Engineer: Which surface of the target, hydroxymyristoyl-ACP dehydratase from a Gammaproteobacteria bacterium, does this antibody Fv cover?

The target sequence: MVNDSVNLRVAVSHPCFPGHFPGNPIVPGVVILDMVTENILARYPGCRISGFPKVKFLSPLSPDIEFLLTWEERPDGDIDFYCDTENLRLVQGRIRLDKTR

The starting Fv: VH: EVQLQESGPSLVKPSQTLSLTCSVTGDPIAVKHLSWIRKFPGNKLEYMGYIEGNGSTKYHPSLKSRISITRDTSKNQHYLQLSSVTTEDTATYYCANLRRGYWGEGTLVTVSA VL: DIVLTQSPATLSVTPGDSVSLSCRASQSVDNRLHWYQQKSHESPRLLIKYASIRESGIPSRFSGSGSGTDFTLSINSVETEDFGMYFCQQSQDQLSTFGGGTKLEIK

Predicted structure:
Amino acid sequence: MVNDSVNLRVAVSHPCFPGHFPGNPIVPGVVILDMVTENILARYPGCRISGFPKVKFLSPLSPDIEFLLTWEERPDGDIDFYCDTENLRLVQGRIRLDKTR
Amino acid sequence: EVQLQESGPSLVKPSQTLSLTCSVTGDPIAVKHLSWIRKFPGNKLEYMGYIEGNGSTKYHPSLKSRISITRDTSKNQHYLQLSSVTTEDTATYYCANLRRGYWGEGTLVTVSA
Amino acid sequence: DIVLTQSPATLSVTPGDSVSLSCRASQSVDNRLHWYQQKSHESPRLLIKYASIRESGIPSRFSGSGSGTDFTLSINSVETEDFGMYFCQQSQDQLSTFGGGTKLEIK
């Protein structure tokens, strides 16, 4: 079983920031989840995300703030994941994987 | 590759202000978020505070009246100021990005008359 | 503040021995417990993050376990380069705290 991590950030130039929000850019939660799924699925070829049994957004993420994605497999095959800056947890949750085809 | 380097005086007199610079080379992400940690004689580590990428700071409550953490992004430098020092502030001072495991080499500052 | 209590304070071993270092937190830190090594005249080196994730470049003889309040760093077959200080750090709070350290020394 491989536990792993990857450093991520959303550049201030990212197209999600116009409209989110004038004078106070915040990364939308869906953008964070898209990054989480892309990076985790790169380690599970032949799988797809069939759901998010739970997701909890705990702190907002600003542009150019680096965070760490960590994850671990559960005995049932779901993936627990965590996104943290050095001082705050941003989001934690669980992903359900299914085989494609 | 990221490198962190502390610089400043190694000897400071009591009641003066301790001023240190952390110079950052490499990854601009490390420049944006930085913590200051000090190691006392006897190997006790104390997390002093941090500055985030957006400029927000947070300081240990025991230091809050005496500490200032700032940065100059155009120079890739972070600064620590600790006012009204006493001999109990004698320590090795580090700048660090803990999440990446990047630490400066540390600089010993002795507070002595 | 969350207090981290490390034990033992000193651990004297012969190269080839396997050892376990303990870190106990005064309240739950979930998995936000990290381990560092610091050799004489060097900066701390991150070994294990989030209780059990080995940092890139760290030898596989280092492993971490635990959650909540009780955590262990294990070194399987200690090598001469492993002697030095070991600290745990919690990041459950915005302001981290560190344990008092364990000194690993040659017998």

Analyst: It covers the N-terminal stretch and the strands and loops around the target's Glu66 and Glu86. All structures and effects here come from comparing computed models, with nothing measured. Binder residues carry H: or L: for heavy or light chain, target residues have no prefix, and numbering runs sequentially along each chain.

Engineer: L:Ser91, in CDR-L3, only grazes Glu86. Gain, loss or no change from L:S91D?

Analyst: A predicted loss against the parent sequence, our best so far. No reliable binding pose emerges, perhaps because the new carboxylate repels Glu86.

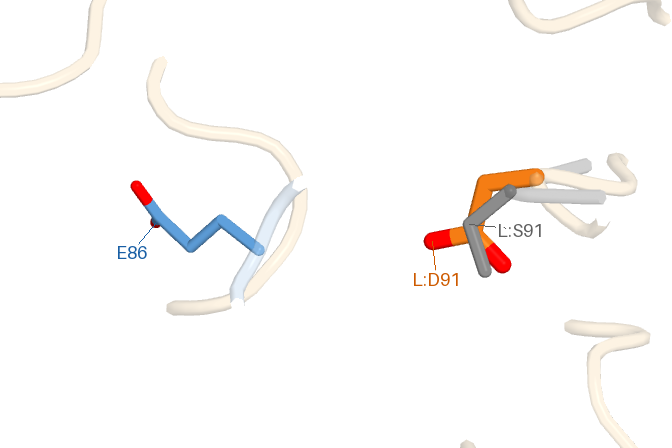
L:S91D near Glu86, with the old side chain gray, the new one orange and target residues blue. These views use one predicted model apiece and draw its polar contacts as dashes; some don't hold up in repeat predictions, and the text doesn't count them.

Engineer: In CDR-H3, H:Leu98 packs against Glu86 and hydrogen-bonds to it through the backbone. H:Arg99 lies against Glu66, Phe67, Leu68, Thr85 and Glu86, with a hydrogen bond to Asn7 and a salt bridge to Glu66. How would H:L98Y with H:R99L fare?

Analyst: Likely worse than the parent. The model cannot place this mutant confidently, and the pair alone does not reveal which substitution is responsible.

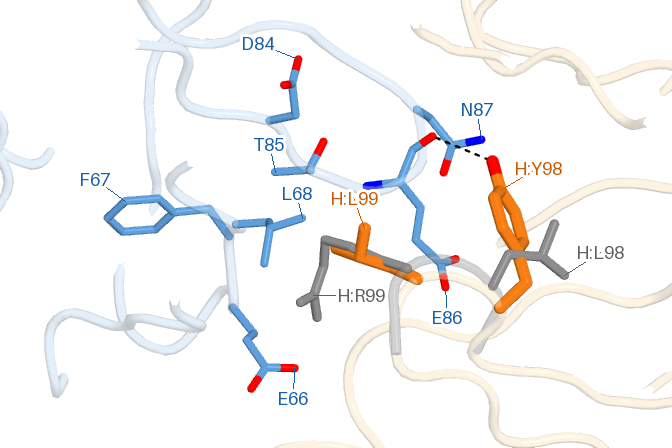
H:L98Y and H:R99L with Glu66, Phe67, Leu68 and Asp84 through Asn87.

Engineer: L:Tyr50, in CDR-L2, rests against Leu68, Thr70 and Asp84. Where does L:Y50F rank?

Analyst: Level with the parent in the predictions. Phenylalanine keeps Leu68 and Asp84 but loses Thr70, suggesting that the ring matters more than the hydroxyl.

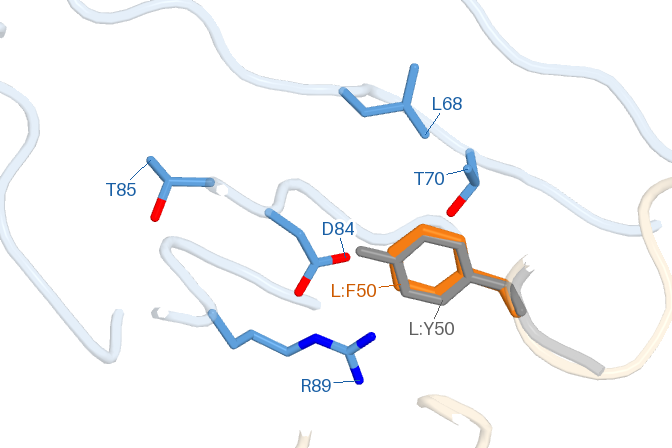
L:Y50F with Leu68, Thr70, Asp84 and Arg89.

Engineer: H:Ile29, in CDR-H1, touches Arg9. L:Arg32, in CDR-L1, presses against Arg89 despite their like charges. What comes of H:I29V plus L:R32T?

Analyst: A predicted loss, with no dependable pose. Shorter side chains may give up more packing than charge relief repays, but their effects cannot be separated.

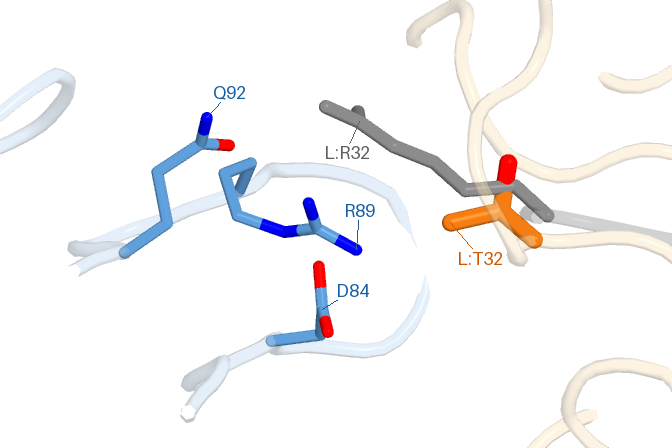
L:R32T with Asp84, Arg89 and Gln92.

Engineer: Framework residue L:Lys49 hydrogen-bonds to Ser5 and contacts Leu68. How would L:K49R do?

Analyst: Probably worse, and its placement is uncertain. The charge is conserved, so the bulkier guanidinium group may fit poorly.

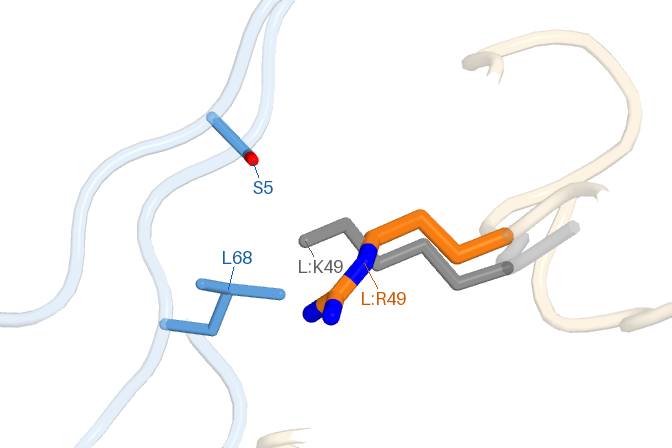
L:K49R with Ser5 and Leu68.

Engineer: Back to H:Ile29, on Arg9, and H:Leu98, on Glu86. Where do you rank H:I29Y with H:L98D?

Analyst: Below the parent in the model, without a trustworthy pose. Aspartate could repel Glu86, or tyrosine could crowd its surroundings; neither is isolated.

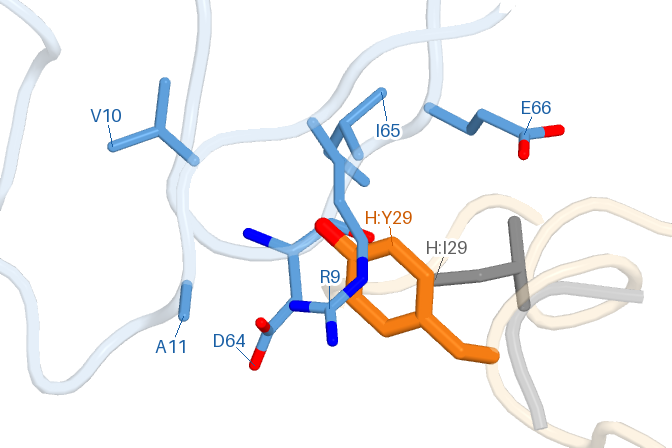
H:I29Y, laid onto the earlier design's pose, with Arg9, Asp64, Ile65 and Glu66.

Engineer: H:Asn97, in CDR-H3, just brushes Glu86. Does H:N97H gain or lose?

Analyst: No real change is predicted. Histidine stays marginal too. H:Arg99 gains a backbone hydrogen bond to Glu86, while H:Ser35 loses its bond there and some CDR-H3 packing goes, so the shifts may cancel.

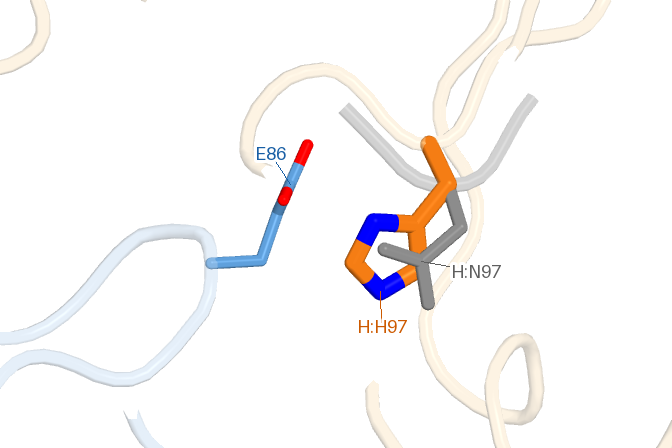
H:N97H beside Glu86.

Engineer: Suppose the binder carries H:R99L alone, replacing the arginine that bonds to Asn7 and Glu66 and lies across Phe67, Leu68, Thr85 and Glu86?

Analyst: It is predicted to bind far better, and becomes the parent sequence. Leucine gives up the Asn7 bond and the salt bridge, but keeps the packing and adds a backbone hydrogen bond to Glu86. Framework H:Tyr47 also bonds to Glu86, while H:Ile29 leaves Arg9. A compact hydrophobic side chain probably suits this patch better than a charge that is costly to bury. This also points to H:L98Y as the trouble in the earlier pair.

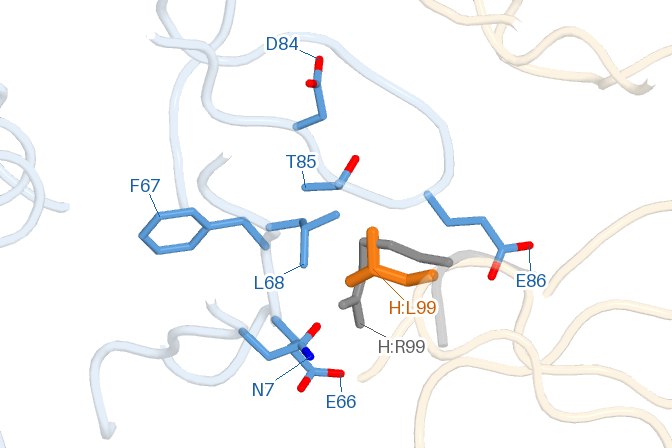
H:R99L with Asn7, Glu66, Phe67, Leu68, Thr85 and Glu86.

Engineer: H:Leu34, in CDR-H1, has no lasting target contact. How does H:L34G rank?

Analyst: Above the parent in the predictions, so it is carried forward. Glycine makes no steady contact either, but H:Lys32 gains packing and a salt bridge with Asp64, and H:Arg100 packs against Glu66. The H:Leu99 backbone bond, the L:Asn31 bond to Arg89 and the L:Ile53 contact with Thr70 disappear. The benefit seems indirect, perhaps from letting the loop resettle.

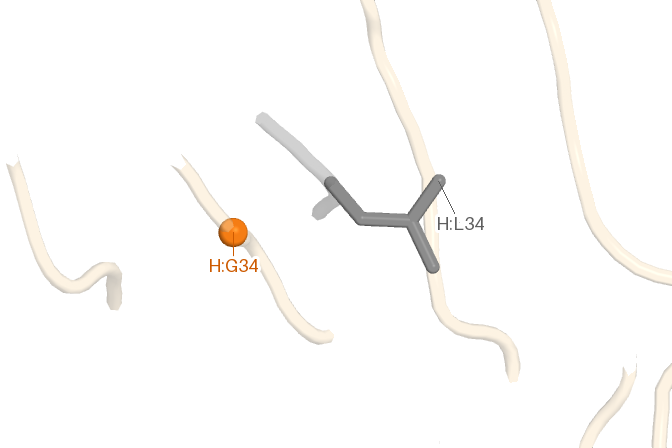
H:L34G, with no target residue close enough to draw.

Engineer: L:Gln94, in CDR-L3, makes a backbone hydrogen bond to Asn87 and leans on Leu88. Any gain or loss from L:Q94E?

Analyst: Neither, by prediction. Both contacts persist, plausibly because glutamate has the same backbone and nearly the same shape.

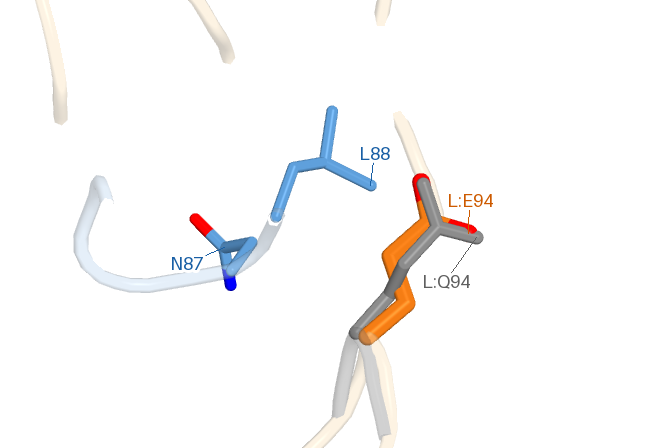
L:Q94E with Asn87 and Leu88.

Engineer: H:Pro28, in CDR-H1, makes no consistent contact, and L:Asp93, in CDR-L3, skims Asn87. How would H:P28S with L:D93S fare?

Analyst: Likely on par with the parent. The serines engage the target no more than the old residues, as might be expected at the periphery.

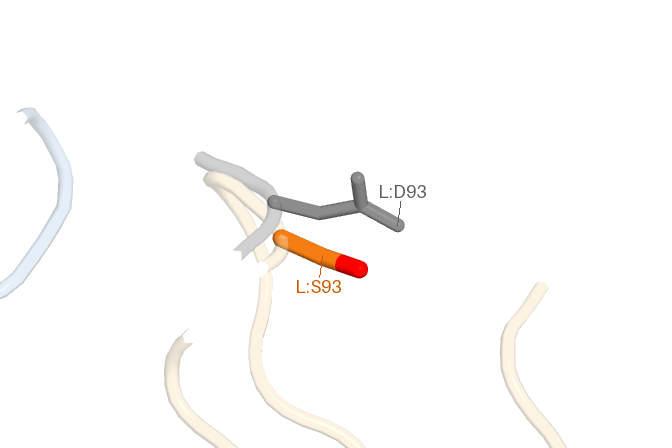
L:D93S, with no target residue near enough to show.

Engineer: H:Tyr50, in CDR-H2, sits against Asn87. Where does H:Y50P fall?

Analyst: Below the parent, as modelled. Proline still touches Asn87, but H:His33 switches its hydrogen bond from Asn87 to Glu86, H:Tyr47 loses its Glu86 bond, and H:Arg100 leaves Asn7. L:Ile53 regains Thr70. Proline may distort the backbone supporting the polar network.

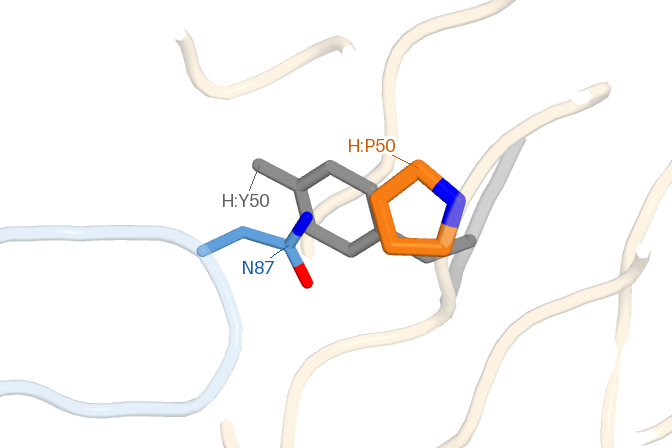
H:Y50P at Asn87, with the old binder laid onto the new pose.

Engineer: H:Asn97 now grazes Glu66 and Glu86, and L:Gln94 holds Asn87 and Leu88. What is the effect of H:N97S with L:Q94N?

Analyst: A large predicted loss, with no convincing pose. Both positions tolerated residues of similar or greater size, so shortening either might matter, but the cause is unresolved.

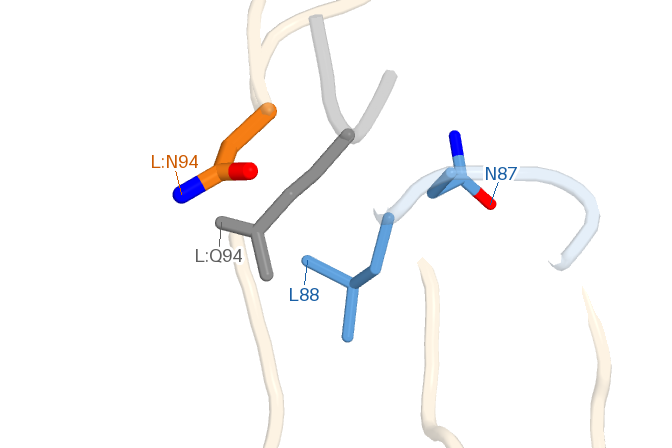
L:Q94N with Asn87 and Leu88.

Engineer: L:Ile53, in CDR-L2, now contacts Asn3 and Asp4, while L:Asp93 hardly reaches Asn87. How would L:I53L with L:D93N do?

Analyst: Likely better, and both join the parent sequence. Leucine lies against Val2, Asp4 and Ser5, asparagine stays peripheral, and H:Asp27 gains a salt bridge to Arg9. A better fit along the target's N-terminus could contribute, as could removing a negative charge, but neither substitution can take sole credit.

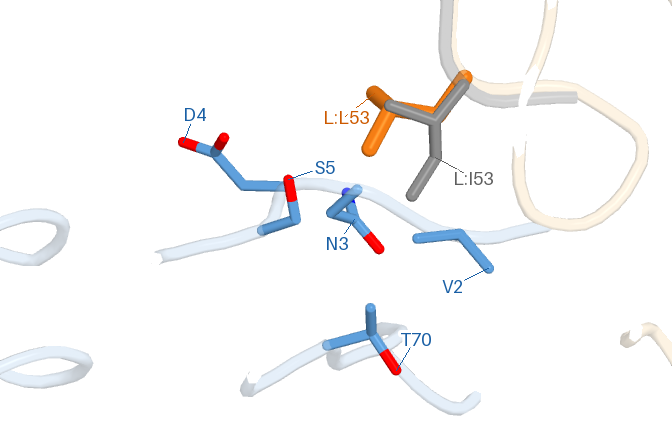
L:I53L with Val2, Asn3, Asp4, Ser5 and Thr70.

Engineer: H:Ser35, in CDR-H1, hydrogen-bonds to Glu86. How does H:S35K rank?

Analyst: Far below the parent in the predictions. Lysine packs and forms a salt bridge with Glu86 and bonds to Asn87, and some packing appears elsewhere. However, H:His33 loses its hold on both residues, and H:Tyr47 loses its Glu86 bond. The long side chain seems to displace a network worth more than the new charge pair.

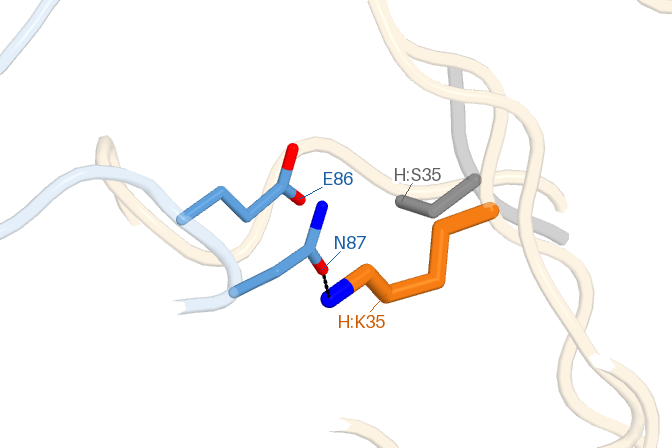
H:S35K with Glu86 and Asn87.

Engineer: H:Leu99 covers Glu66, Phe67, Leu68, Thr85 and Glu86. Gain or loss from H:L99G?

Analyst: A large predicted loss. Glycine makes a backbone hydrogen bond to Glu86, but the packing vanishes, as do the L:Lys49 bond to Ser5 and L:Gln94's packing against Asn87. New contacts from H:His33 and L:Tyr50 evidently do not compensate. Arginine, leucine and glycine together suggest that this spot needs filling, preferably without charge.

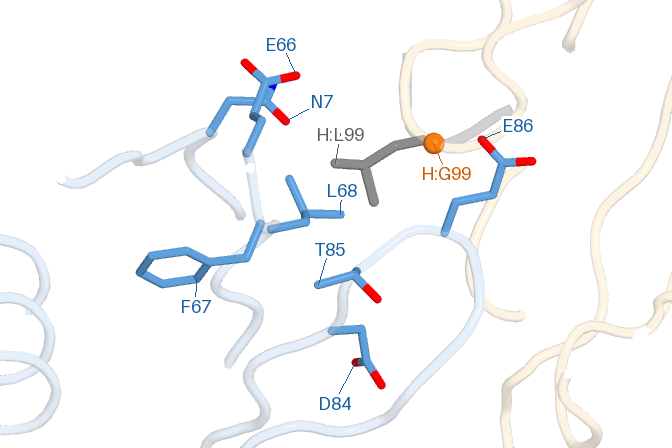
H:L99G with Asn7, Glu66, Phe67, Leu68, Thr85 and Glu86.

Engineer: Which design is best overall?

Analyst: The one carrying H:L34G, H:R99L, L:I53L and L:D93N. It is predicted to bind far better than the start, with a confidently modelled interface.

Its sequence: VH: EVQLQESGPSLVKPSQTLSLTCSVTGDPIAVKHGSWIRKFPGNKLEYMGYIEGNGSTKYHPSLKSRISITRDTSKNQHYLQLSSVTTEDTATYYCANLLRGYWGEGTLVTVSA VL: DIVLTQSPATLSVTPGDSVSLSCRASQSVDNRLHWYQQKSHESPRLLIKYASLRESGIPSRFSGSGSGTDFTLSINSVETEDFGMYFCQQSQNQLSTFGGGTKLEIK

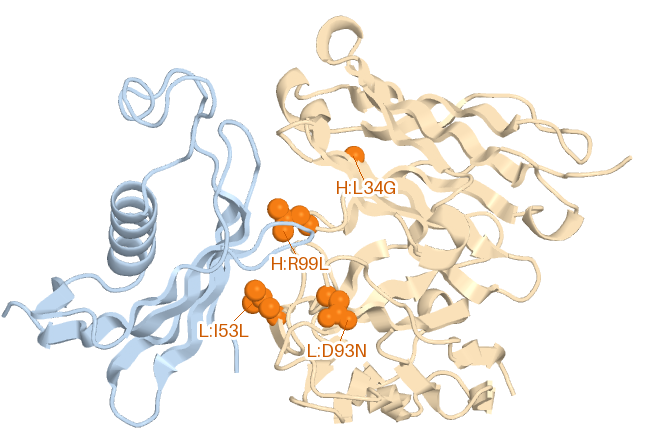
The final complex, with the target pale blue, the binder pale orange and side chains that differ from the start as orange spheres.

Engineer: So what does this target want from a binder?

Analyst: The predictions favor a hydrophobic side chain at H:99, with leucine covering the patch around Phe67, Leu68 and Thr85. Beside it, they favor keeping Glu86 and Asn87 held by a small H:Ser35 along with H:His33, H:Tyr47, H:Tyr50, H:Leu98 and glutamine or glutamate at L:94. Toward Leu68 and the N-terminus, they support an aromatic ring at L:50, lysine at L:49, and leucine at L:53 in company with L:Asn93.

Glycine at H:34 appears to help indirectly. Around the rim, the best model pairs H:Asp27 with Arg9, H:Lys32 with Asp64, H:Arg100 with Glu66 and L:Arg32 with Asp84.

The predictions argue against aspartate at L:91, arginine at L:49, proline at H:50, glycine at H:99 and probably tyrosine at H:98. They also discourage lysine at H:35, where a salt bridge comes at the expense of the surrounding hydrogen bonds.